# Changing an antibody Fv against ferrous iron transport protein A

The target is ferrous iron transport protein A from Curtobacterium: MNEIVTHTGALVGLRTGTTTTEGPTGTRVGVLLELCSEDSAGVRRPWELLVTPAQAAALVEAERTEPGVLVRFAGERLGERGGVPLVRVGRIAVLVPEPTC

The starting antibody Fv is: VH: DVQLQESGPSLVKPSQTLSLTCSVTGDSSSNKGWSWIRKFPGNRLEYMGYVYGGRARLYNPSLKSRISITRDTSKNQYYLDLNSVTTEDTATYYCANEDYEYWGQGTLVTVSA VL: DIVLTQSPATLSVTPGNSVSLSCRASQSVSFALHWYQQKSHESPRLLIKFASTLQSGIPSRFSGSGSGTDFTLSINSVETEDFGMYFCQQFSFTSETFGGGTKLEIK

A model of the two together, with the target as the first chain:
Amino acid sequence: MNEIVTHTGALVGLRTGTTTTEGPTGTRVGVLLELCSEDSAGVRRPWELLVTPAQAAALVEAERTEPGVLVRFAGERLGERGGVPLVRVGRIAVLVPEPTC
Amino acid sequence: DVQLQESGPSLVKPSQTLSLTCSVTGDSSSNKGWSWIRKFPGNRLEYMGYVYGGRARLYNPSLKSRISITRDTSKNQYYLDLNSVTTEDTATYYCANEDYEYWGQGTLVTVSA
Amino acid sequence: DIVLTQSPATLSVTPGNSVSLSCRASQSVSFALHWYQQKSHESPRLLIKFASTLQSGIPSRFSGSGSGTDFTLSINSVETEDFGMYFCQQFSFTSETFGGGTKLEIK
């Protein structure tokens, strides 16, 4: 298994129209996360996530009903595609956001 | 190197609030999550909830109406409040980090009249 | 809720023999599954993370396999120190769940 990475950020973009069903292990969803940490607050980083159908549905619902919700994921980094990291998601959590992030 | 320890009452009366503290020693940061788990008689484990950075919470839906998990970063402590307890809440309560590599030793809480 | 079903509920084994414990999920959890051992009067001990990665400090006789809905914990050449409860846990969704456990006991 490759490196497990964990990242957290506010969901500020979701590429549902570019989501493919092709991939080594699942549904592909593009996300844009806004970072909250002291060193990188306001920085936006894109990720390509390989997720289960249920995880994809949760992200779509969260983006539709709670824009800016906090997302925390952990998964296997598979590399990158066009400069965007690709992660096979193991854990994903949609968290009740704090006002300051 | 990280150590967790639960503390709080061992006996709580029905309808009261069960309140527990998890004290963390060693290296911990505000960018990590911390969980509460309980084990019922009969060896059934139940995830209760999770706090990330003191800002974000995720609760087991079955407990959502009664549970609160909070953090005091200045004391390196995390708290569990479970309201309106019944005898069915009798269990050993554990705190753990979000990766589940470090667990407290557990504290038995009995709910009895 | 994702239900994790562990089987068998109890497994009796003579030390030196090998065993496999099953954990089945009601829907795909991808590889988001941990395995734990819990001996009497102890806290759970993480054995296998992310379905197949052996946790640091855990003997190599433990291994995990599977993905999606069907997962297996294998113990090669069981030792007397291995008996106790074994649990699987999924964390692929916003809510985490544990299996009901398998009791491994000496035959």
């Amino acid at each position: 298994m490759n490196e497990i990475v964990t990242h957290t950020g506010a969901l500020v973009g979701l590429r549902t129209g570019t989501t493919t069903t092709e991939g080594p292990t699942g549904t592909r969803v593009g996300v844009l996360l806004e970072l909250c940490s002291e060193d990188s607050a306001g920085v936006r980083r894109p990720w390509e996530l390989l997720v289960t159908p249920a995880q994809a549905a949760a992200l779509v619902e969260a983006e539709r009903t709670e824009p800016g919700v906090l997302v925390r994921f952990a998964g296997e980094r598979l590399g990158e595609r066009g400069g965007v990291p690709l992660v096979r998601v193991g854990r994903i959590a949609v968290l009740v956001p704090e006002p300051t992030c | 190197d990280v150590q967790l320890q639960e503390s709080g009452p061992s006996l709580v009366k029905p309808s009261q609030t069960l309140s527990l503290t998890c004290s963390v020693t060693g290296d911990s940061s505000s960018n990590k999550g911390w969980s509460w788990i309980r084990k019922f008689p009969g060896n059934r484990l139940e995830y209760m909830g999770y706090v990330y950075g003191g800002r974000a919470r995720l609760y087991n839906p079955s407990l959502k109406s009664r549970i609160s998990i909070t953090r005091d970063t200045s004391k390196n402590q995390y708290y569990l409040d479970l309201n309106s307890v019944t005898t069915e809440d009798t269990a050993t309560y554990y705190c753990a980090n979000e990766d589940y590599e470090y667990w407290g030793q557990g504290t038995l809480v009995t709910v009895s009249a | 809720d994702i239900v994790l079903t562990q089987s068998p509920a109890t497994l009796s084994v003579t030390p030196g023999n090998s065993v496999s414990l099953s954990c089945r999920a009601s829907q795909s959890v991808s590889f988001a599954l941990h395995w734990y051992q819990q001996k009497s009067h102890e806290s759970p001990r993480l054995l296998i993370k992310f379905a197949s990665t052996l946790q640091s400090g855990i003997p190599s006789r433990f291994s995990g396999s599977g993905s999606g809905t069907d997962f297996t914990l294998s113990i090669n050449s069981v030792e007397t120190e291995d008996f106790g409860m074994y649990f699987c846990q999924q964390f692929s969704f916003t809510s985490e769940t544990f299996g009901g456990g398998t009791k491994l006991e000496i035959k």

Where do they meet? The target offers strands bearing Ile4, Arg72 and the stretch from Arg88 to Val94, a helix with Ala54 and Gln55, and a loop with Leu95 and Glu98. Binder residues are marked VH or VL, and all others belong to the target. Numbering runs sequentially along each chain.

Every structure and every effect on binding described here is predicted by computation, not measured. Each mutant is made from, and compared with, the best design so far, called the reference.

## VL p.Phe93Ile

What happens when a ring in CDR-L3 becomes a branched aliphatic side chain? VL p.Phe93Ile comes out far ahead in the prediction and becomes the reference. Both side chains rest against target Ala54 and Gln55, so the contacts alone do not explain the gain. Perhaps the smaller isoleucine fits this helix more comfortably.

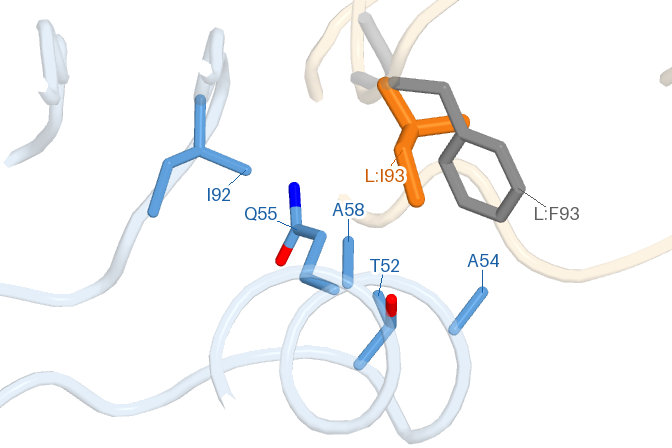
VL p.Phe93Ile, with the old side chain gray, the new one orange, and target residues, including Ala54 and Gln55, blue. Only one of the repeated predictions is pictured each time, with dashes for its possible hydrogen bonds; the description keeps to bonds found in a majority of the models.

## VH p.Ala56Ser / VL p.Phe91Trp

What do an added hydroxyl and a larger ring bring? This mutant is a poorer predicted binder and is dropped. VH Ser56 keeps the contact with target Leu95 and adds a hydrogen bond to the Val96 backbone. VL Trp91 lies against target Arg91 as phenylalanine did, but that arginine trades its salt bridge with VL Glu96 for one with VH Asp99. The rearrangement may be costly, though neither change is tested alone.

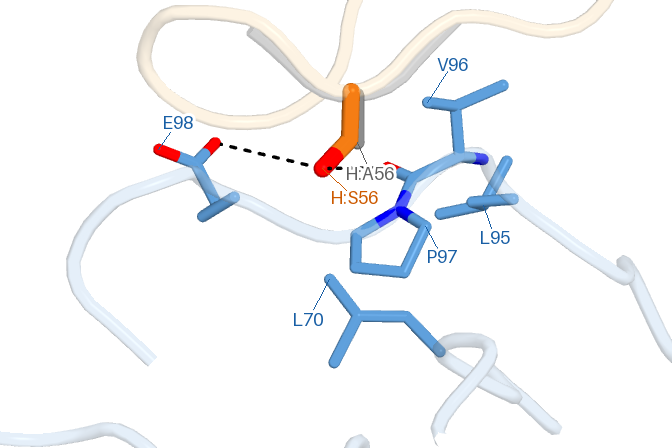
VH p.Ala56Ser beside target Leu95 and Val96.

## VH p.Arg55Tyr / VL p.Ser30Phe

How do new aromatic rings in CDR-H2 and CDR-L1 fare? The pair falls far behind in the prediction. In the reference, VH Arg55 touches target Glu98 and Pro99, while VL Ser30 only grazes Thr52, Arg88 and Val89. The mutant cannot be placed reliably on the target, so its contacts cannot tell us which change is responsible.

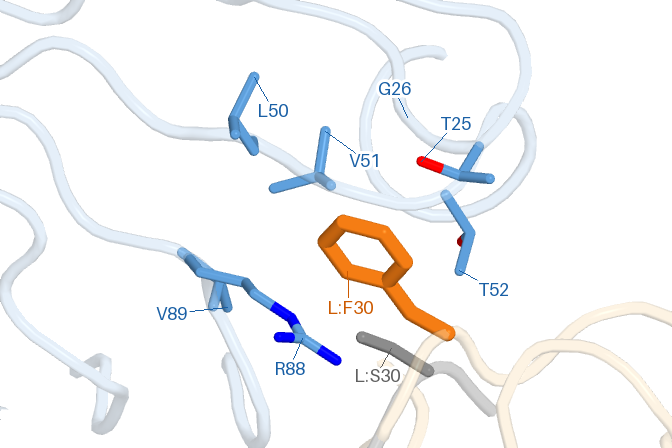
VL p.Ser30Phe near target Thr52, Arg88 and Val89.

## VH p.Lys32Glu

What does reversing a charge in CDR-H1 do? VH p.Lys32Glu comes out about level in the prediction, and the reference stays. The lysine has no lasting contact, whereas the glutamate forms a salt bridge with target Arg72. The cost of taking both charges out of water may offset their attraction.

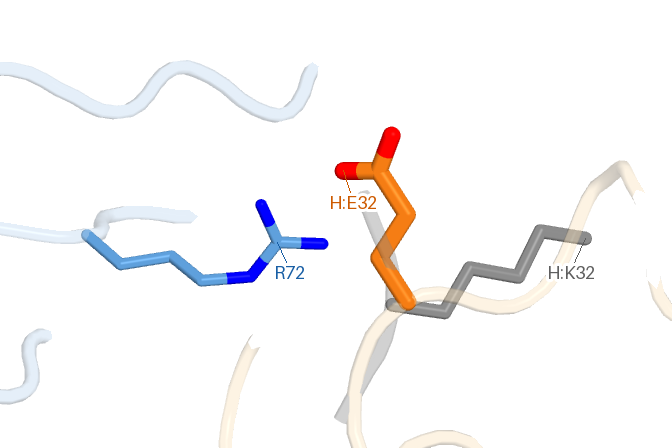
VH p.Lys32Glu with target Arg72.

## VH p.Glu98Ile / VL p.Phe31Leu

What if aliphatic side chains replace an acid and a ring? The result is a much poorer predicted binder, with no dependable placement on the target. In the reference, VH Glu98 bridges target Arg72 and Arg91, and VL Phe31 covers Ile4, Gly75 and Arg88 to Gly90. Isoleucine cannot form salt bridges and leucine lacks a flat face, so either change could contribute.

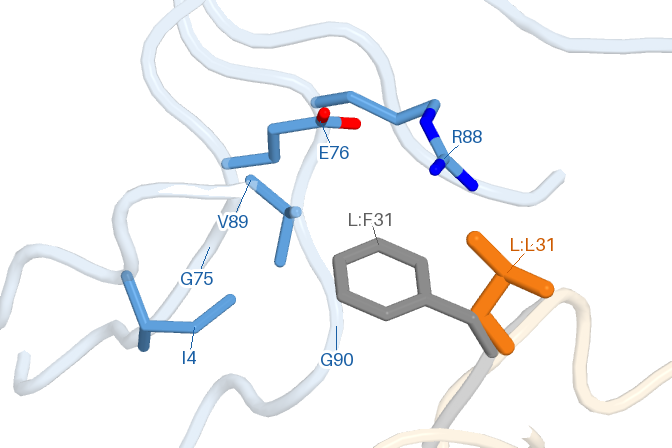
VL p.Phe31Leu, with the mutant overlaid on the reference pose, near target Ile4, Gly75 and Arg88 to Gly90.

## VL p.Phe91Val / VL p.Thr94Phe

Suppose CDR-L3 loses a ring at one position and gains one at another? This mutant comes out ahead in the prediction, and both changes join the reference. VL Val91 still touches target Arg91, and VL Phe94, like the threonine, only brushes Ile92. Elsewhere, VL Phe50 gains contact with Gly90, and VL Ser92 adds a hydrogen bond to Gln55. The loops may settle better, but neither change can claim the credit alone.

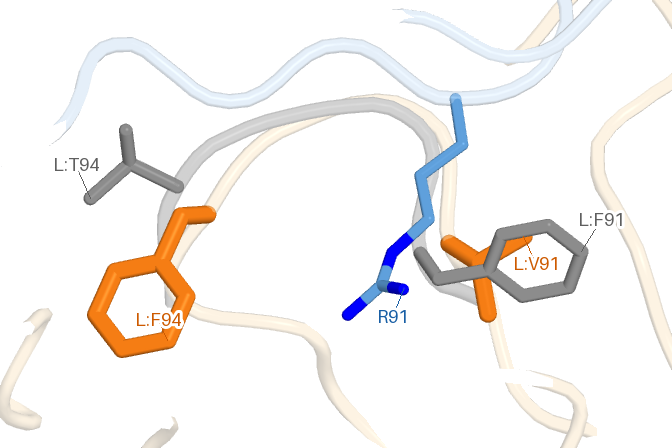
VL p.Phe91Val / VL p.Thr94Phe with target Arg91.

## VL p.Phe31Ala

What follows from trimming a CDR-L1 side chain to a methyl group? The prediction puts VL p.Phe31Ala far behind. The phenylalanine spreads over target Met1, Ile4, Arg88, Val89 and Gly90. Alanine holds none of these steadily, and VL Phe50 also loses Ile4. Because this change comes alone, it suggests that the patch needs a broad hydrophobic side chain.

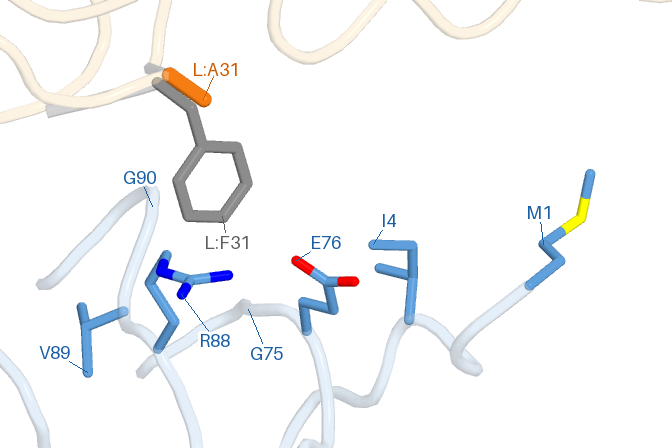
VL p.Phe31Ala among target Met1, Ile4 and Arg88 to Gly90.

## VH p.Lys32Glu / VH p.Gly53Lys

How does the CDR-H1 charge reversal behave alongside a new lysine in CDR-H2? Predicted binding is essentially unchanged, and neither change is kept. VH Glu32 turns a faint contact with target Arg72 into a salt bridge, while VH position 53 has no steady partner as glycine or lysine. Again, an extra ion pair brings no evident advantage.

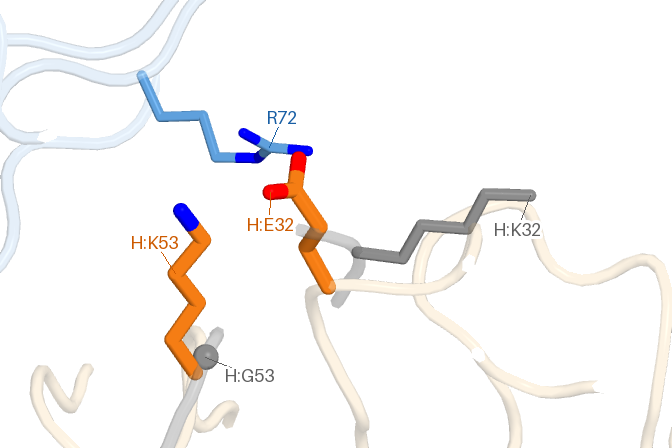
VH p.Lys32Glu / VH p.Gly53Lys with target Arg72.

## VH p.Arg55His / VH p.Glu98Phe

What happens when rings replace two charged side chains? The mutant comes out behind in the prediction. VH His55 only skims the target loop where arginine lay against Glu98. VH Phe98 touches target Arg72 and Arg91 and keeps its backbone hydrogen bond to Arg91, but the salt bridges disappear, as does the hydrogen bond from VH Tyr50 to Arg72. Lost charge pairing is a plausible cause, though the two changes cannot be separated.

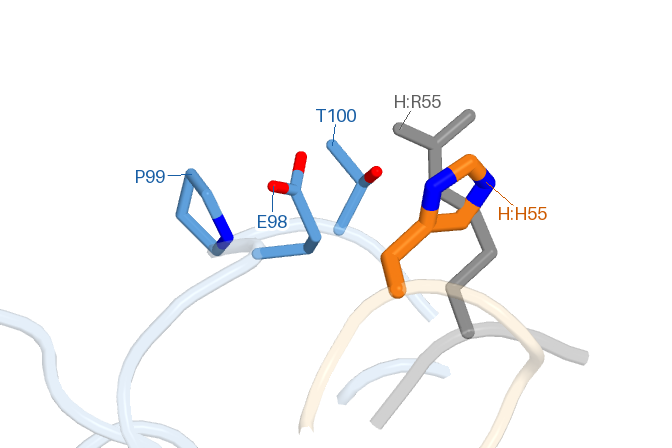
VH p.Arg55His near target Glu98, Pro99 and Thr100.

## VL p.Ser30Asp

What does an acid in CDR-L1 contribute? VL p.Ser30Asp roughly ties with the reference in the prediction and is not kept. Where serine scarcely reaches the target, aspartate forms a salt bridge with Arg88. However, VL Phe31 loses Ile4, and VL Ser92 loses its backbone hydrogen bond with Ile92, so gains and losses may cancel.

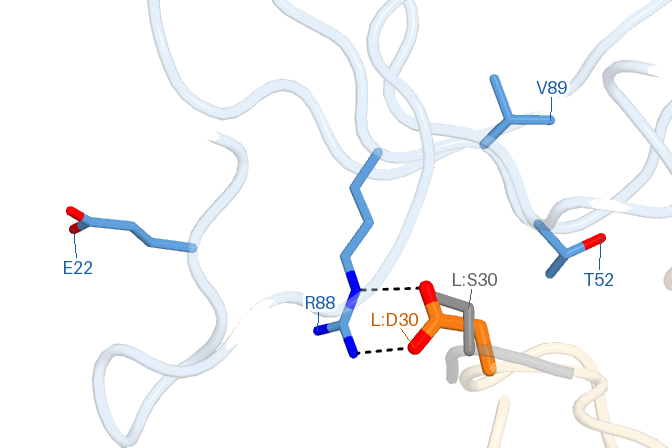
VL p.Ser30Asp near target Thr52, Arg88 and Val89.

## VH p.Asn31Ile / VL p.Ser30Asp

And if that acid comes with a hydrophobic change in CDR-H1? The prediction is again about even, so the reference stands. VH Ile31 gives up the asparagine's slight contact with target Arg72. VL Asp30 now pairs with both Arg28 and Arg88, and VL gains contacts with Thr25. Possibly offsetting this, the same Ile4 and Ile92 contacts are lost, along with the hydrogen bond from VH Tyr50 to Arg72.

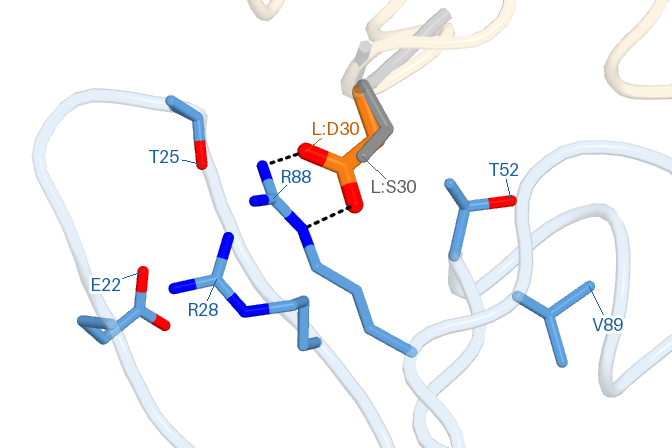
VL p.Ser30Asp with target Thr25, Arg28 and Arg88.

## VH p.Tyr52Thr / VH p.Leu58Trp

What comes of moving aromatic bulk along CDR-H2? This mutant is a comparable predicted binder and is not carried forward. In the reference, VH Tyr52 lies against target Thr8, Arg72 and Leu95, and VH Leu58 against Leu95. Their replacements make only glancing contact. VL Phe94 gains Ala93, while losses include the salt bridge from VH Glu98 to Arg91. These thinner contacts do not explain the tie.

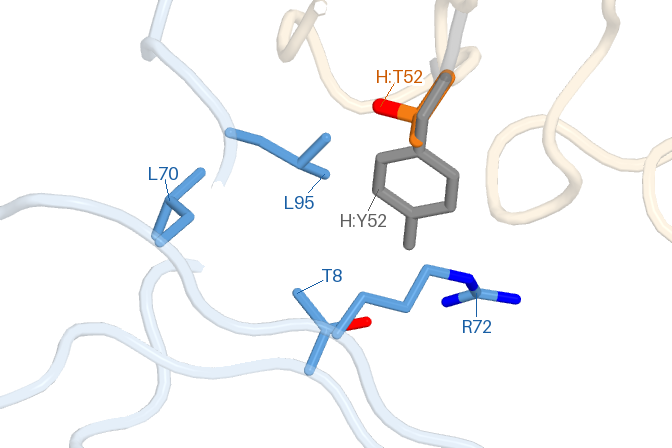
VH p.Tyr52Thr among target Thr8, Leu70, Arg72 and Leu95.

## VH p.Lys32Glu

How does this charge reversal fare alone on the current reference? It makes no clear difference to predicted binding and is set aside. This time the glutamate, like the lysine, merely brushes target Arg72, which suggests that the earlier salt bridge is easily given up.

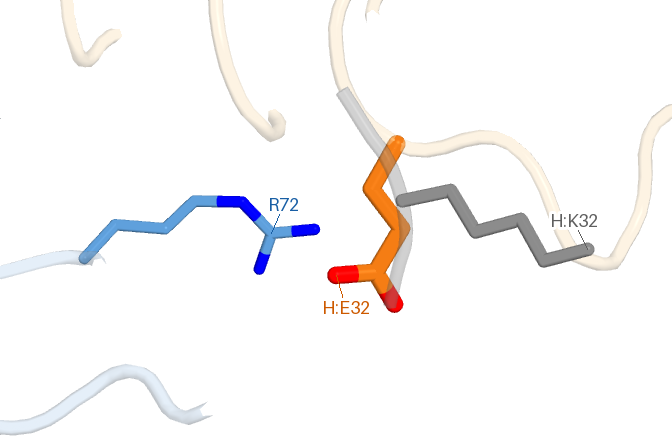
VH p.Lys32Glu near target Arg72.

## VH p.Asn31Ile

What does the CDR-H1 isoleucine do by itself? VH p.Asn31Ile comes out about level in the prediction, leaving the reference in place. Asparagine hardly reaches target Arg72 and isoleucine has no steady partner, so this position appears to contribute little.

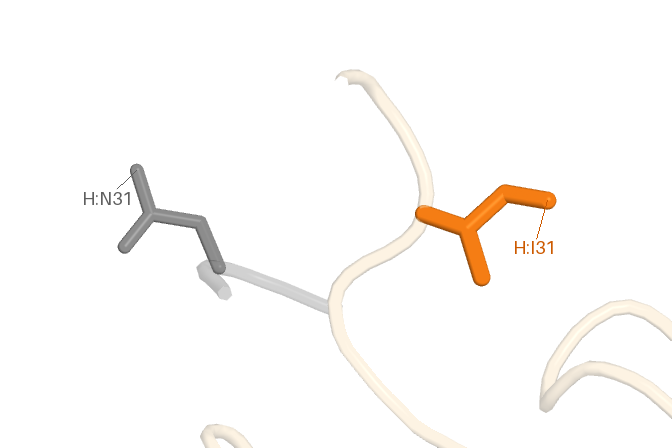
VH p.Asn31Ile, with the reference overlaid on the mutant's pose and no target residue near enough to draw.

## VH p.Tyr50Trp / VL p.Ser30Asn

What about a larger ring in CDR-H2 with an amide in CDR-L1? Together they give a poorer predicted binder. VH Trp50 touches target Arg72, Ala93 and Leu95 but lacks the tyrosine's hydrogen bond to Arg72. VL Asn30 gains a hydrogen bond to the Val89 backbone. Meanwhile, VH Glu98 loses its salt bridge with Arg91, and VL Phe31 loses Ile4. Disturbing both arginines may matter, but each of these losses also occurs in a mutant that ties, so the cause is uncertain.

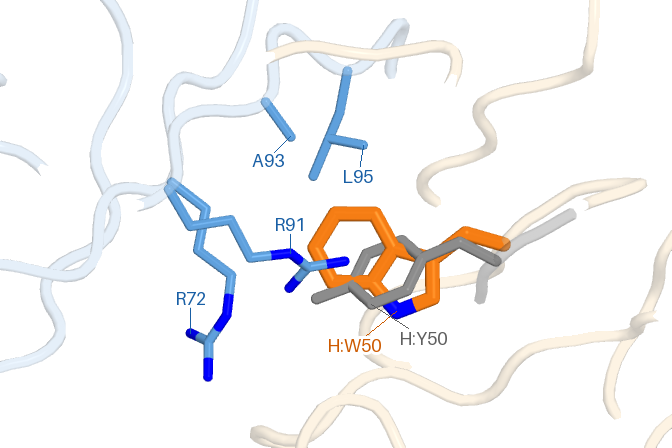
VH p.Tyr50Trp among target Arg72, Arg91, Ala93 and Leu95.

## VL p.Phe91Val / VL p.Phe93Ile / VL p.Thr94Phe

Which design is best overall? The one carrying these three CDR-L3 changes comes out far ahead of the start in the prediction, with a confidently modelled interface.

Its sequence is: VH: DVQLQESGPSLVKPSQTLSLTCSVTGDSSSNKGWSWIRKFPGNRLEYMGYVYGGRARLYNPSLKSRISITRDTSKNQYYLDLNSVTTEDTATYYCANEDYEYWGQGTLVTVSA VL: DIVLTQSPATLSVTPGNSVSLSCRASQSVSFALHWYQQKSHESPRLLIKFASTLQSGIPSRFSGSGSGTDFTLSINSVETEDFGMYFCQQVSIFSETFGGGTKLEIK

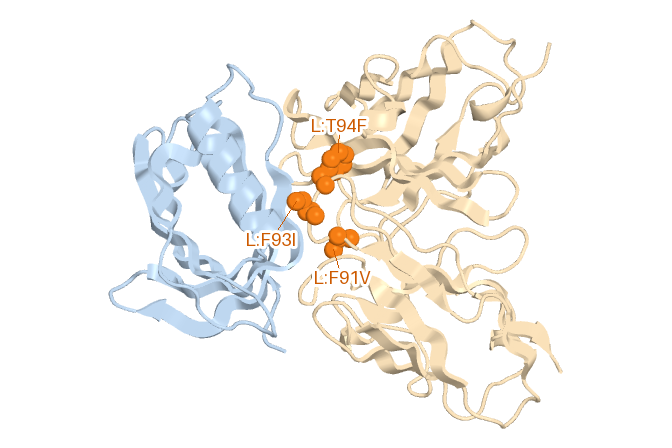
The final complex, with the target pale blue, the binder pale orange, and side chains that differ from the start as orange spheres.

So what does this target want from a binder? Most clearly, the predictions favor a broad hydrophobic side chain, here phenylalanine, at VL 31 over target Ile4 and Arg88 to Gly90, and isoleucine rather than phenylalanine at VL 93 against Ala54. They also favor VL Val91 and VL Phe94 as a pair.

Around target Arg72 and Arg91, they appear to favor an acid at VH 98 and tyrosine at VH 50, although that evidence comes from paired changes. VL Glu96 also pairs with Arg91, VL Ser92 hydrogen-bonds to Gln55 and Ile92, and CDR-H2 covers Leu95.

The predictions argue against trimming VL Phe31, and against the combinations that remove VH Glu98, replace VH Arg55, or put tryptophan at VH 50 or VL 91. Extra salt bridges from VH 32 or VL 30 bring no predicted gain.